Designing a Minibinder Against a TPR-Like Helical Domain

The target is a MalT-like TPR region domain-containing protein from an unclassified Paenibacillus. TPR repeats are pairs of packed helices that often serve as protein-binding surfaces.

Target sequence: MLPEPKMEWEIASWIASCHANAHMDQEQYGLAKPWAEISLHTRSTGRNTSPLIDLGIICMRLEQHDEAYSYLHQAYELGQERAFQGNPKDVLSYYKEERAKRK

The binder is a 92-residue minibinder.

Starting design: MSKKEEVIEKLEKVKKGEISSAYVLGRKEGGKVILEIGFQNLPEDPFAMELIPVKTIELTLTKKEAKKFLKLLLKKTKRTFVRRNIEAILNN

Here is the predicted structure of the unmutated complex.
């Protein structure tokens, strides 16, 4: 059970994630992005990588590569390859290719 | 239609955009696994911070049955949110 003050943030973050993912499912990445940003900024913990992965995918699909890399790299530093579990395999491959370019 | 069949049918509606969102939660109770699968739509107001419930399906399963069903669902959906829910249950 989450601490009382963070419970409202977790609910808001979860609702925003649902909106973002619904728009992503329809390939409406421009509509998804502001919701994923809300989800990121309302996380009850900075260790929750899901909104980072969502923003990374959204930015990747919108061809916003610097921004996509920044979000995916933050997720990778927190959870390594496990942060990418459950997502399309091209997301992790994309991150690794971008990381190699930026060394 | 069985509860498992209804879950699969509604996940197809999520894939087609006829239902906006789904989630999967799991808990243990009395040696069984209780799976809660919820289905939700987005509100007509595009700025509203809320979700409109469509249906919640609850399954009481043995541990082996739950594992088998969740693995089947992973084959049926590419949705990151649902897949991450399922992976959390399977890895626990």
């Amino acid at each position: 059970m989450l601490p009382e003050p963070k419970m409202e943030w977790e609910i808001a973050s979860w609702i925003a994630s649902c909106h973002a993912n619904a728009h992503m499912d329809q390939e409406q990445y421009g509509l998804a992005k502001p919701w994923a940003e809300i989800s990121l900024h309302t996380r009850s913990t900075g260790r929750n990588t899901s909104p980072l992965i969502d923003l990374g995918i959204i930015c990747m699909r919108l061809e916003q590569h610097d921004e996509a890399y920044s979000y995916l790299h933050q997720a990778y530093e927190l959870g390594q390859e496990r942060a990418f579990q459950g997502n399309p395999k091209d997301v992790l491959s994309y991150y690794k290719e971008e990381r190699a370019k930026r060394k | 239609m069985s509860k498992k069949e209804e879950v699969i049918e509604k996940l197809e509606k999520v894939k087609k955009g006829e239902i906006s969102s789904a989630y999967v939660l799991g808990r243990k109770e009395g040696g069984k696994v209780i799976l809660e699968i919820g289905f939700q739509n987005l509100p007509e107001d595009p700025f509203a911070m809320e979700l409109i419930p469509v249906k919640t399906i609850e399954l009481t399963l043995t541990k082996k049955e739950a594992k088998k069903f969740l693995k089947l669902l992973l084959k049926k959906t590419k949705r990151t949110f649902v897949r991450r829910n399922i992976e959390a249950i399977l890895n626990n």

The chemical problem was a mixed surface. Target residues W14, I15, C18 and W35 offered greasy and aromatic area, H19 and N21 added polar character, D25 and D54 carried negative charge, and the loop at Q85, G86 and N87 exposed polar groups and backbone. In the starting design, binder Y23, M49, L51 and F81 covered the greasy part, L42 and P43 packed against target H19, and E50 gave it a hydrogen bond from its backbone. Binder R79 and R84 formed salt bridges with target D25 and D54, and T80 packed against target N87.

Both the structures and the rankings described here were computed; nothing was measured in a laboratory. Each variant was compared with the baseline, the best design so far, and replaced it only if it ranked higher.

1. The first variant carried R79D, in a binder loop. R79 had packed against target D25 and formed a salt bridge with it. Predicted affinity was about unchanged, so the baseline stayed. D79 made a hydrogen bond to target N21 but placed a negative charge near D25; the new bond may have offset the repulsion.

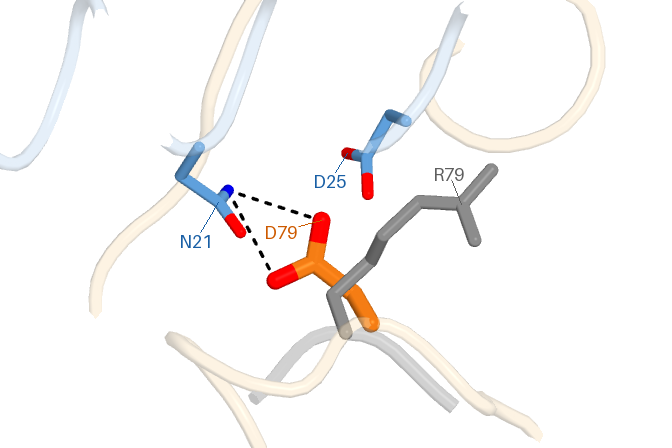
Close-up of R79D, with the old side chain in gray, the new one in orange and target residues N21 and D25 in blue. These views use one predicted model apiece and draw its polar contacts as dashes; the text follows the consensus of the predictions, so the two can differ.

2. Next came P43I, in the loop that lies over target H19. P43 had packed against that histidine. The mutation was predicted to impair binding, and the baseline was kept. I43 only grazed H19, and the backbone hydrogen bond from binder E50 to the same residue disappeared. The weaker hold on H19 probably explains the drop.

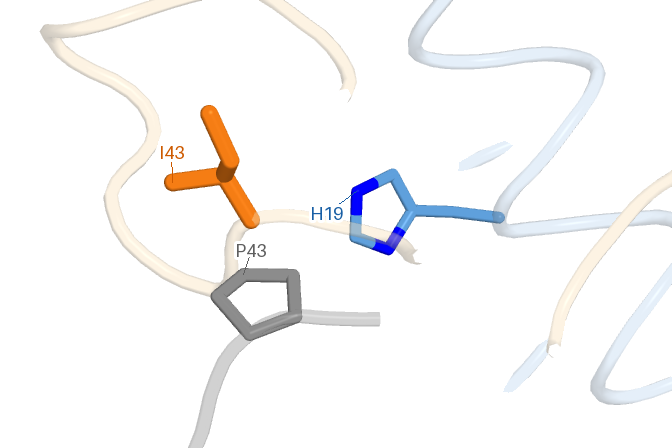
Close-up of P43I beside target residue H19.

3. E87S changed a position on the binder's helix 3, near the target's Q85 loop. E87 had made no steady contact with the target. Predicted affinity was lower, and the baseline did not change. S87 made no steady contact either, so the contacts leave this result unexplained.

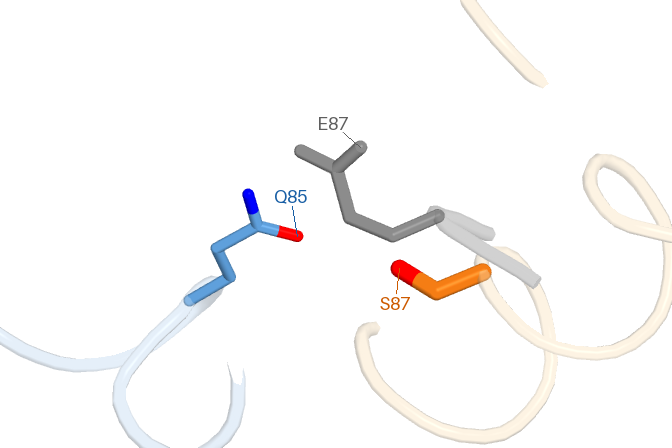
Close-up of E87S, with target residue Q85 drawn.

4. This variant combined F47P, in a loop, with R84W, on helix 3. F47 had only brushed target W35, while R84 had held target D54 in a salt bridge. Predicted affinity was far lower, and the baseline remained. The model could not place this binder reliably, so its contacts cannot be read. Tryptophan has no charge to pair with D54, which may have contributed, but the two mutations were not separated.

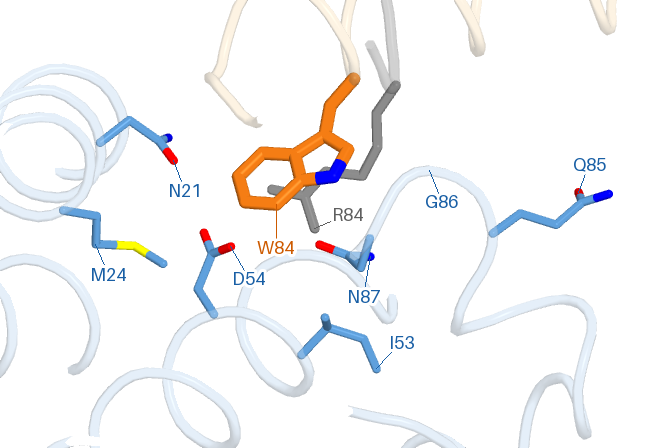
Close-up of R84W, with target residues including D54, G86 and N87.

5. F47T returned to the loop position near target W35, which F47 had touched only lightly. The mutation was predicted to improve binding, and the variant became the new baseline. T47 touched W35 just as lightly, so the contacts do not account for the gain. One possibility is that a smaller, more polar side chain suits a spot where the large phenyl ring was hardly used.

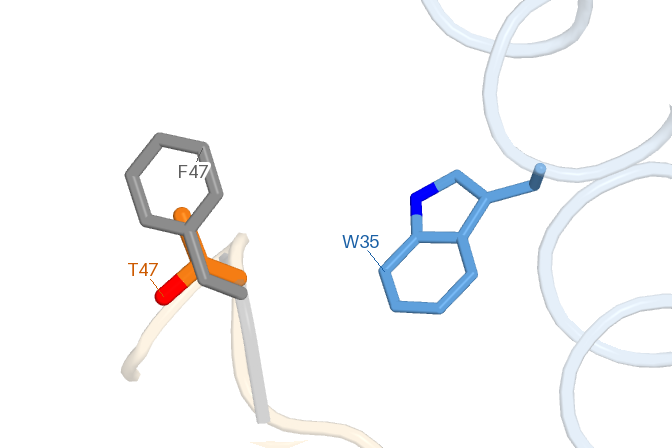
Close-up of F47T near target residue W35.

6. Two helix 3 mutations were made together: T80S and E87Y. T80 had packed against target N87, and E87 had made slight contact with target G86. Predicted affinity was higher, and this variant was carried forward as the baseline. S80 kept its contact with N87, while Y87 now packed against target Q85 and G86. The tyrosine's added aromatic surface is a plausible source of the gain, though the pair was not split.

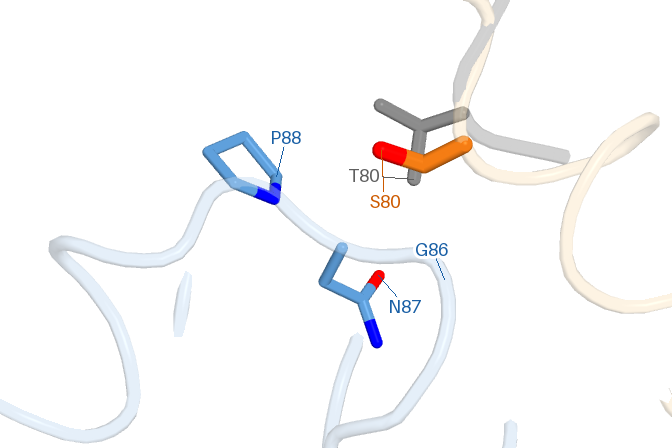
Close-up of T80S, with target residues G86, N87 and P88.

7. G30K and R79A both fell in binder loops. G30 had made no steady contact with the target, and R79 had packed against target D25. Together they were predicted to improve binding, and the baseline moved to this variant. K30 still had no steady contact, and A79 only skimmed D25. Nothing in these contacts explains the improvement, and neither mutation can claim it alone.

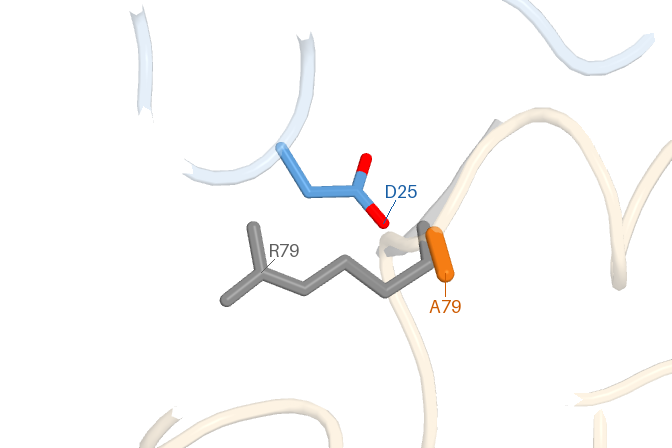
Close-up of R79A, with target residue D25 drawn.

8. Q40F, on strand 2, was paired with E44D, in a loop. Q40 had lightly touched target C18, and E44 had made no steady contact. Predicted affinity fell, and the baseline held. F40 packed against C18, and new contacts formed from S21 to target A22, from L42 to target H23, and from the backbone of A48 to H19. However, F81 lost its packing against target W14, and R83 lost its hydrogen bond to the backbone of target G86. The gains probably did not repay those losses.

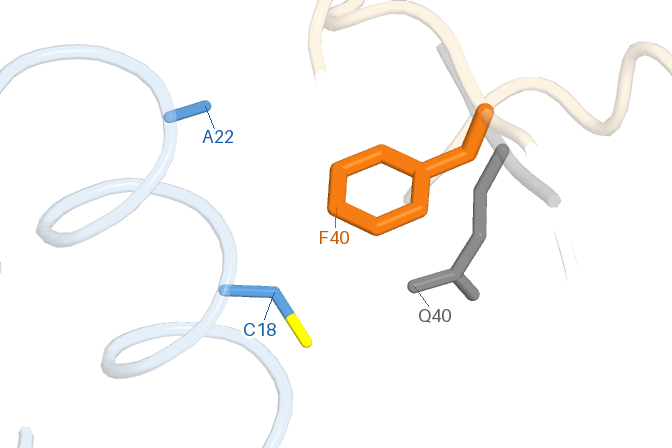
Close-up of Q40F, with target residues C18 and A22.

9. L25Q, on strand 1, came with E50R, in a loop. L25 had packed against target W14, while E50 had bonded to target H19 through its backbone. The predicted ranking barely moved, and the baseline was retained. Q25 made no steady contact, but L51 now packed against W14, which may have compensated. R50 kept the backbone hydrogen bond, which does not depend on the side chain.

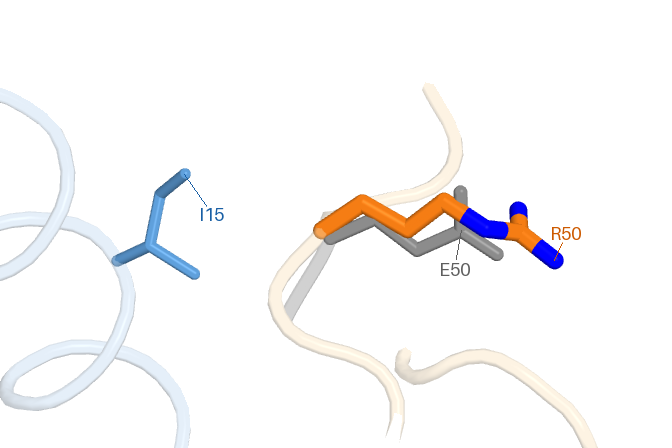
Close-up of E50R, with target residue I15 drawn.

10. L51F tested a loop residue at the greasy centre of the site. L51 had packed against target I15 and C18. The mutation was predicted to impair binding, leaving the baseline as it was. F51 still packed against I15 but no longer against C18, so the bulkier ring seems to have fitted this pocket less well than leucine.

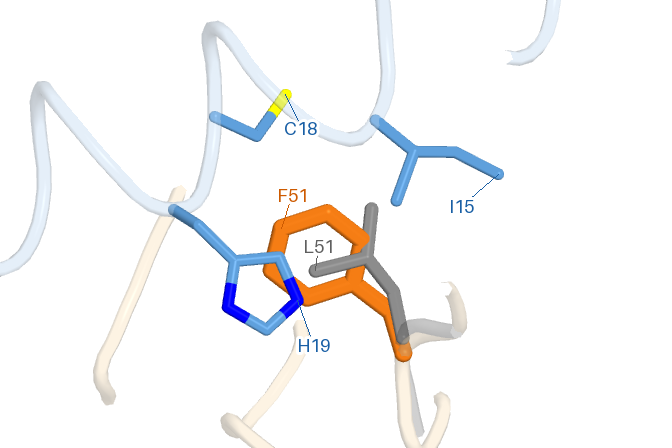
Close-up of L51F, with target residues I15, C18 and H19.

11. S20W, on strand 1, was joined by L51H. S20 had made a glancing contact with target A22, and L51 had covered target I15 and C18. Predicted affinity was much lower, and the baseline stood. W20 packed against A22, H51 packed against W14 instead of I15 and C18, and R84 gained contacts with target G86 and N87 while S80 lost N87. A polar histidine is probably a poor replacement for leucine here, although the share of each mutation is unknown.

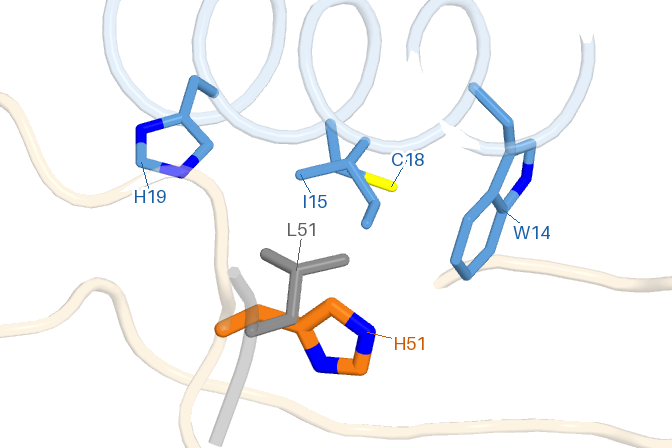
Close-up of L51H, with target residues W14, I15, C18 and H19.

12. L42M, in a loop, was combined with Y87D, on helix 3. L42 had packed against target H19 and A22, and Y87 against target Q85 and G86. Together they were predicted to impair binding severely, and the baseline was unchanged. M42 kept H19 but lost A22. D87 made a hydrogen bond to the backbone of G86, yet S80 lost N87 and R83 lost its own bond to the G86 backbone. Aspartate lacks tyrosine's aromatic surface, a likely part of the cost.

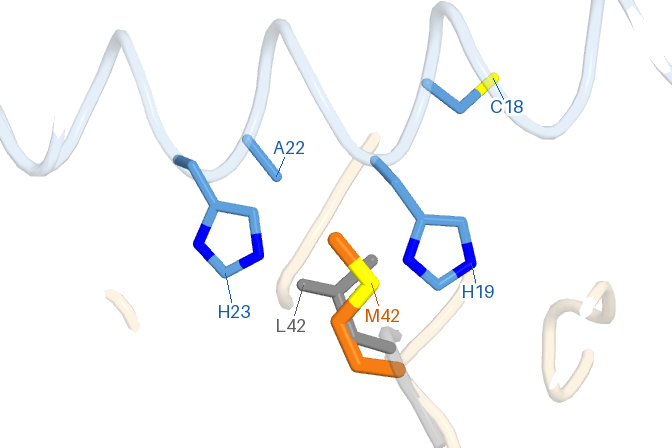
Close-up of L42M, with target residues C18, H19, A22 and H23.

13. P43I appeared again, this time with S80L on helix 3. P43 had packed against target H19, and S80 against target N87. Predicted affinity dropped sharply, and the baseline was kept. The binder sat differently on the target, and neither I43 nor L80 made a steady contact. With the whole placement changed, the contacts cannot show which mutation mattered more.

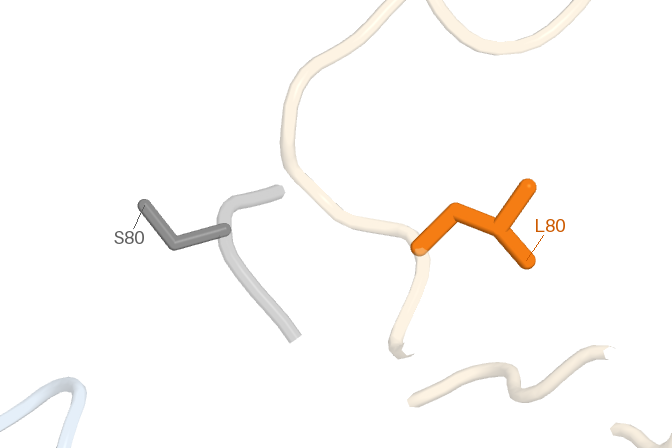
Close-up of S80L, with the old binder laid onto the new pose; no target residue is close enough to be drawn.

14. P43K was paired with N91G, near the end of helix 3. P43 had packed against target H19, and N91 had formed a hydrogen bond to target Q85. The variant ranked far lower in predicted affinity, so the baseline remained. Neither new residue made a steady contact. Around H19, the backbone bond passed from E50 to M49, and L51 moved in. Glycine has no side chain with which to replace asparagine's bond, a probable but unseparated part of the loss.

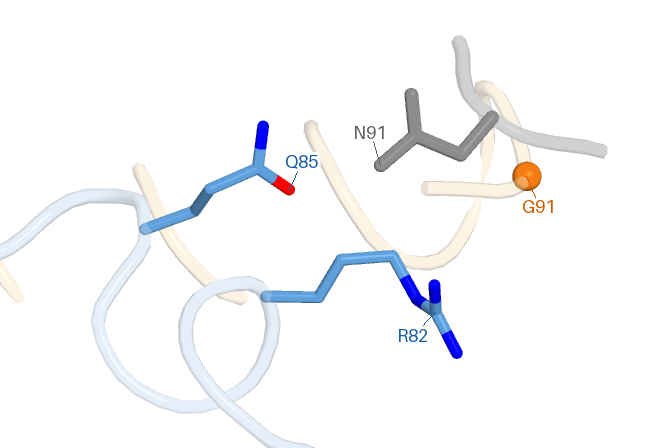
Close-up of N91G, with target residues R82 and Q85.

15. R84I changed the helix 3 arginine on its own. R84 had formed a salt bridge with target D54 and a hydrogen bond to target N87. Binding was predicted to be greatly impaired, and the baseline did not move. I84 made no steady contact, and S80 lost N87, although L51 gained packing against W14. An uncharged isoleucine cannot pair with D54, which is the likeliest reason.

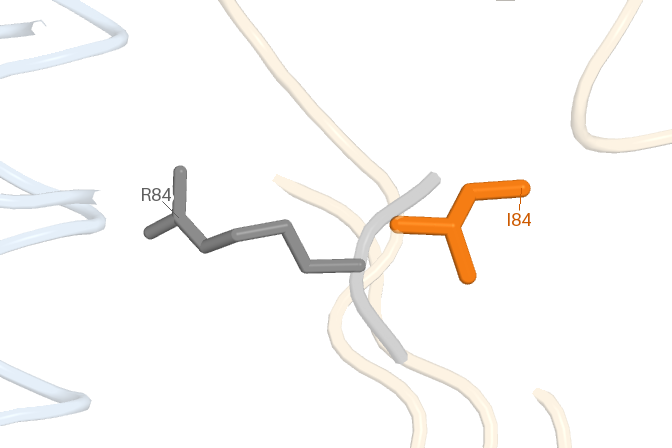
Close-up of R84I, with the old binder laid onto the new pose; no target residue is close enough to be drawn.

16. Y87S tested the helix 3 tyrosine by itself. Y87 had packed against target Q85 and G86. Predicted affinity was lower, and the baseline was retained. S87 merely grazed those two residues. S80 lost N87, F81 lost W14, and R83 lost its bond to the G86 backbone. Serine is probably too small to cover the loop as tyrosine did.

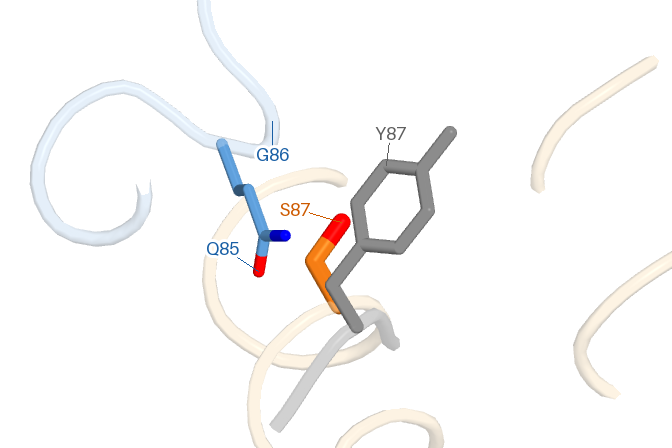
Close-up of Y87S, with target residues Q85 and G86.

17. S20A, on strand 1, accompanied R83P, on helix 3. S20 had lightly touched target A22, while R83 had packed against target G86 and bonded to its backbone. The pair was predicted to impair binding drastically, and the baseline stayed in place. The model gave no dependable placement. Proline cannot supply arginine's side-chain hydrogen bond, which may be part of the reason.

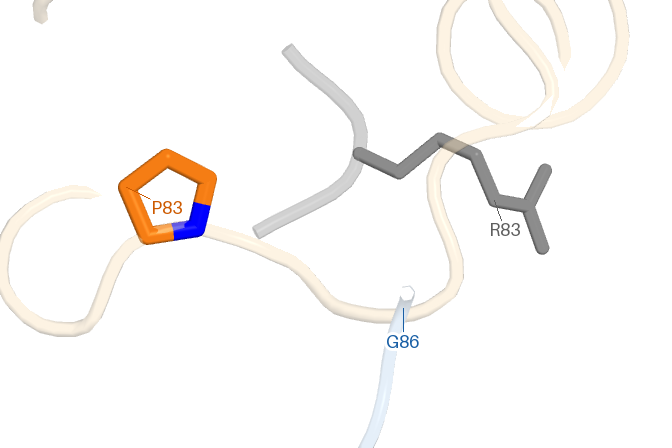
Close-up of R83P, with the variant laid onto the earlier design's pose and target residue G86 drawn.

18. T47N revisited the loop position beside target W35, which T47 had only grazed. Predicted affinity was essentially the same, and the baseline was left alone. N47 made the same slight contact. Swapping one small polar side chain for another probably changed little here.

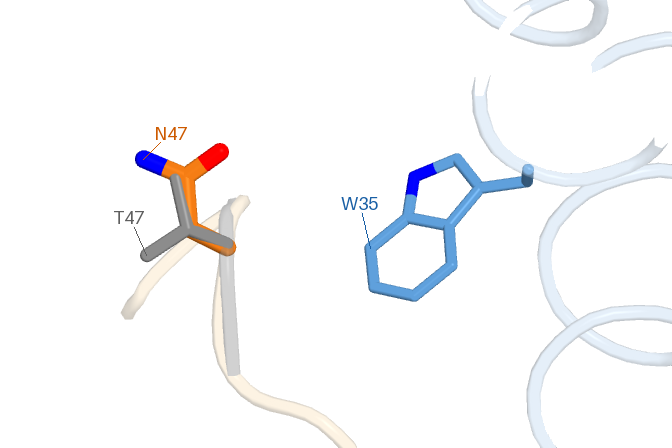
Close-up of T47N near target residue W35.

The best design was therefore the baseline set by G30K and R79A, which also carried F47T, T80S and E87Y. Its predicted affinity was far higher than that of the starting design, and its modelled interface was confident.

Final design: MSKKEEVIEKLEKVKKGEISSAYVLGRKEKGKVILEIGFQNLPEDPTAMELIPVKTIELTLTKKEAKKFLKLLLKKTKASFVRRNIYAILNN

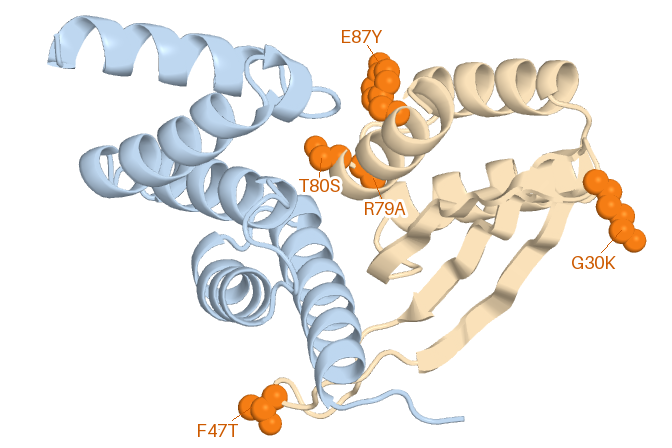
The whole final complex, with the target in pale blue, the binder in pale orange and the side chains that differ from the start as orange spheres.

What does this target want from a binder? The predictions favor a greasy core, with polar and charged contacts around it. At the core, binder Y23, L25, M49, L51 and F81 cover target W14, I15, C18 and W35. Position 51 favors leucine: phenylalanine alone ranked lower, and histidine did far worse within a pair. Position 25 looks more forgiving, since glutamine was tolerated alongside E50R.

Over target H19, the predictions favor proline at 43. Isoleucine ranked lower even alone, and lysine was tried only in a pair. Leucine at 42 also contacts H19, but its one replacement came with another mutation. Binder E50 contributes through its backbone, so its side chain appears replaceable.

On helix 3, position 84 calls for a positive charge facing target D54; losing it alone was predicted to be very costly. Position 87 favors a broad aromatic side chain against target Q85 and G86, with tyrosine ranking above serine. R83 and N91 supply hydrogen bonds to this loop, and a small polar residue at 80 suits target N87, though the evidence at these three positions comes only from paired mutations.

Position 47 favors a small polar residue over phenylalanine, while position 79 does not seem to need its arginine. The changes to avoid are those that remove the charge at 84, put a polar or bulkier side chain at 51, shrink the tyrosine at 87, or replace the proline at 43. A new contact is no guarantee of a better ranking if established ones are lost.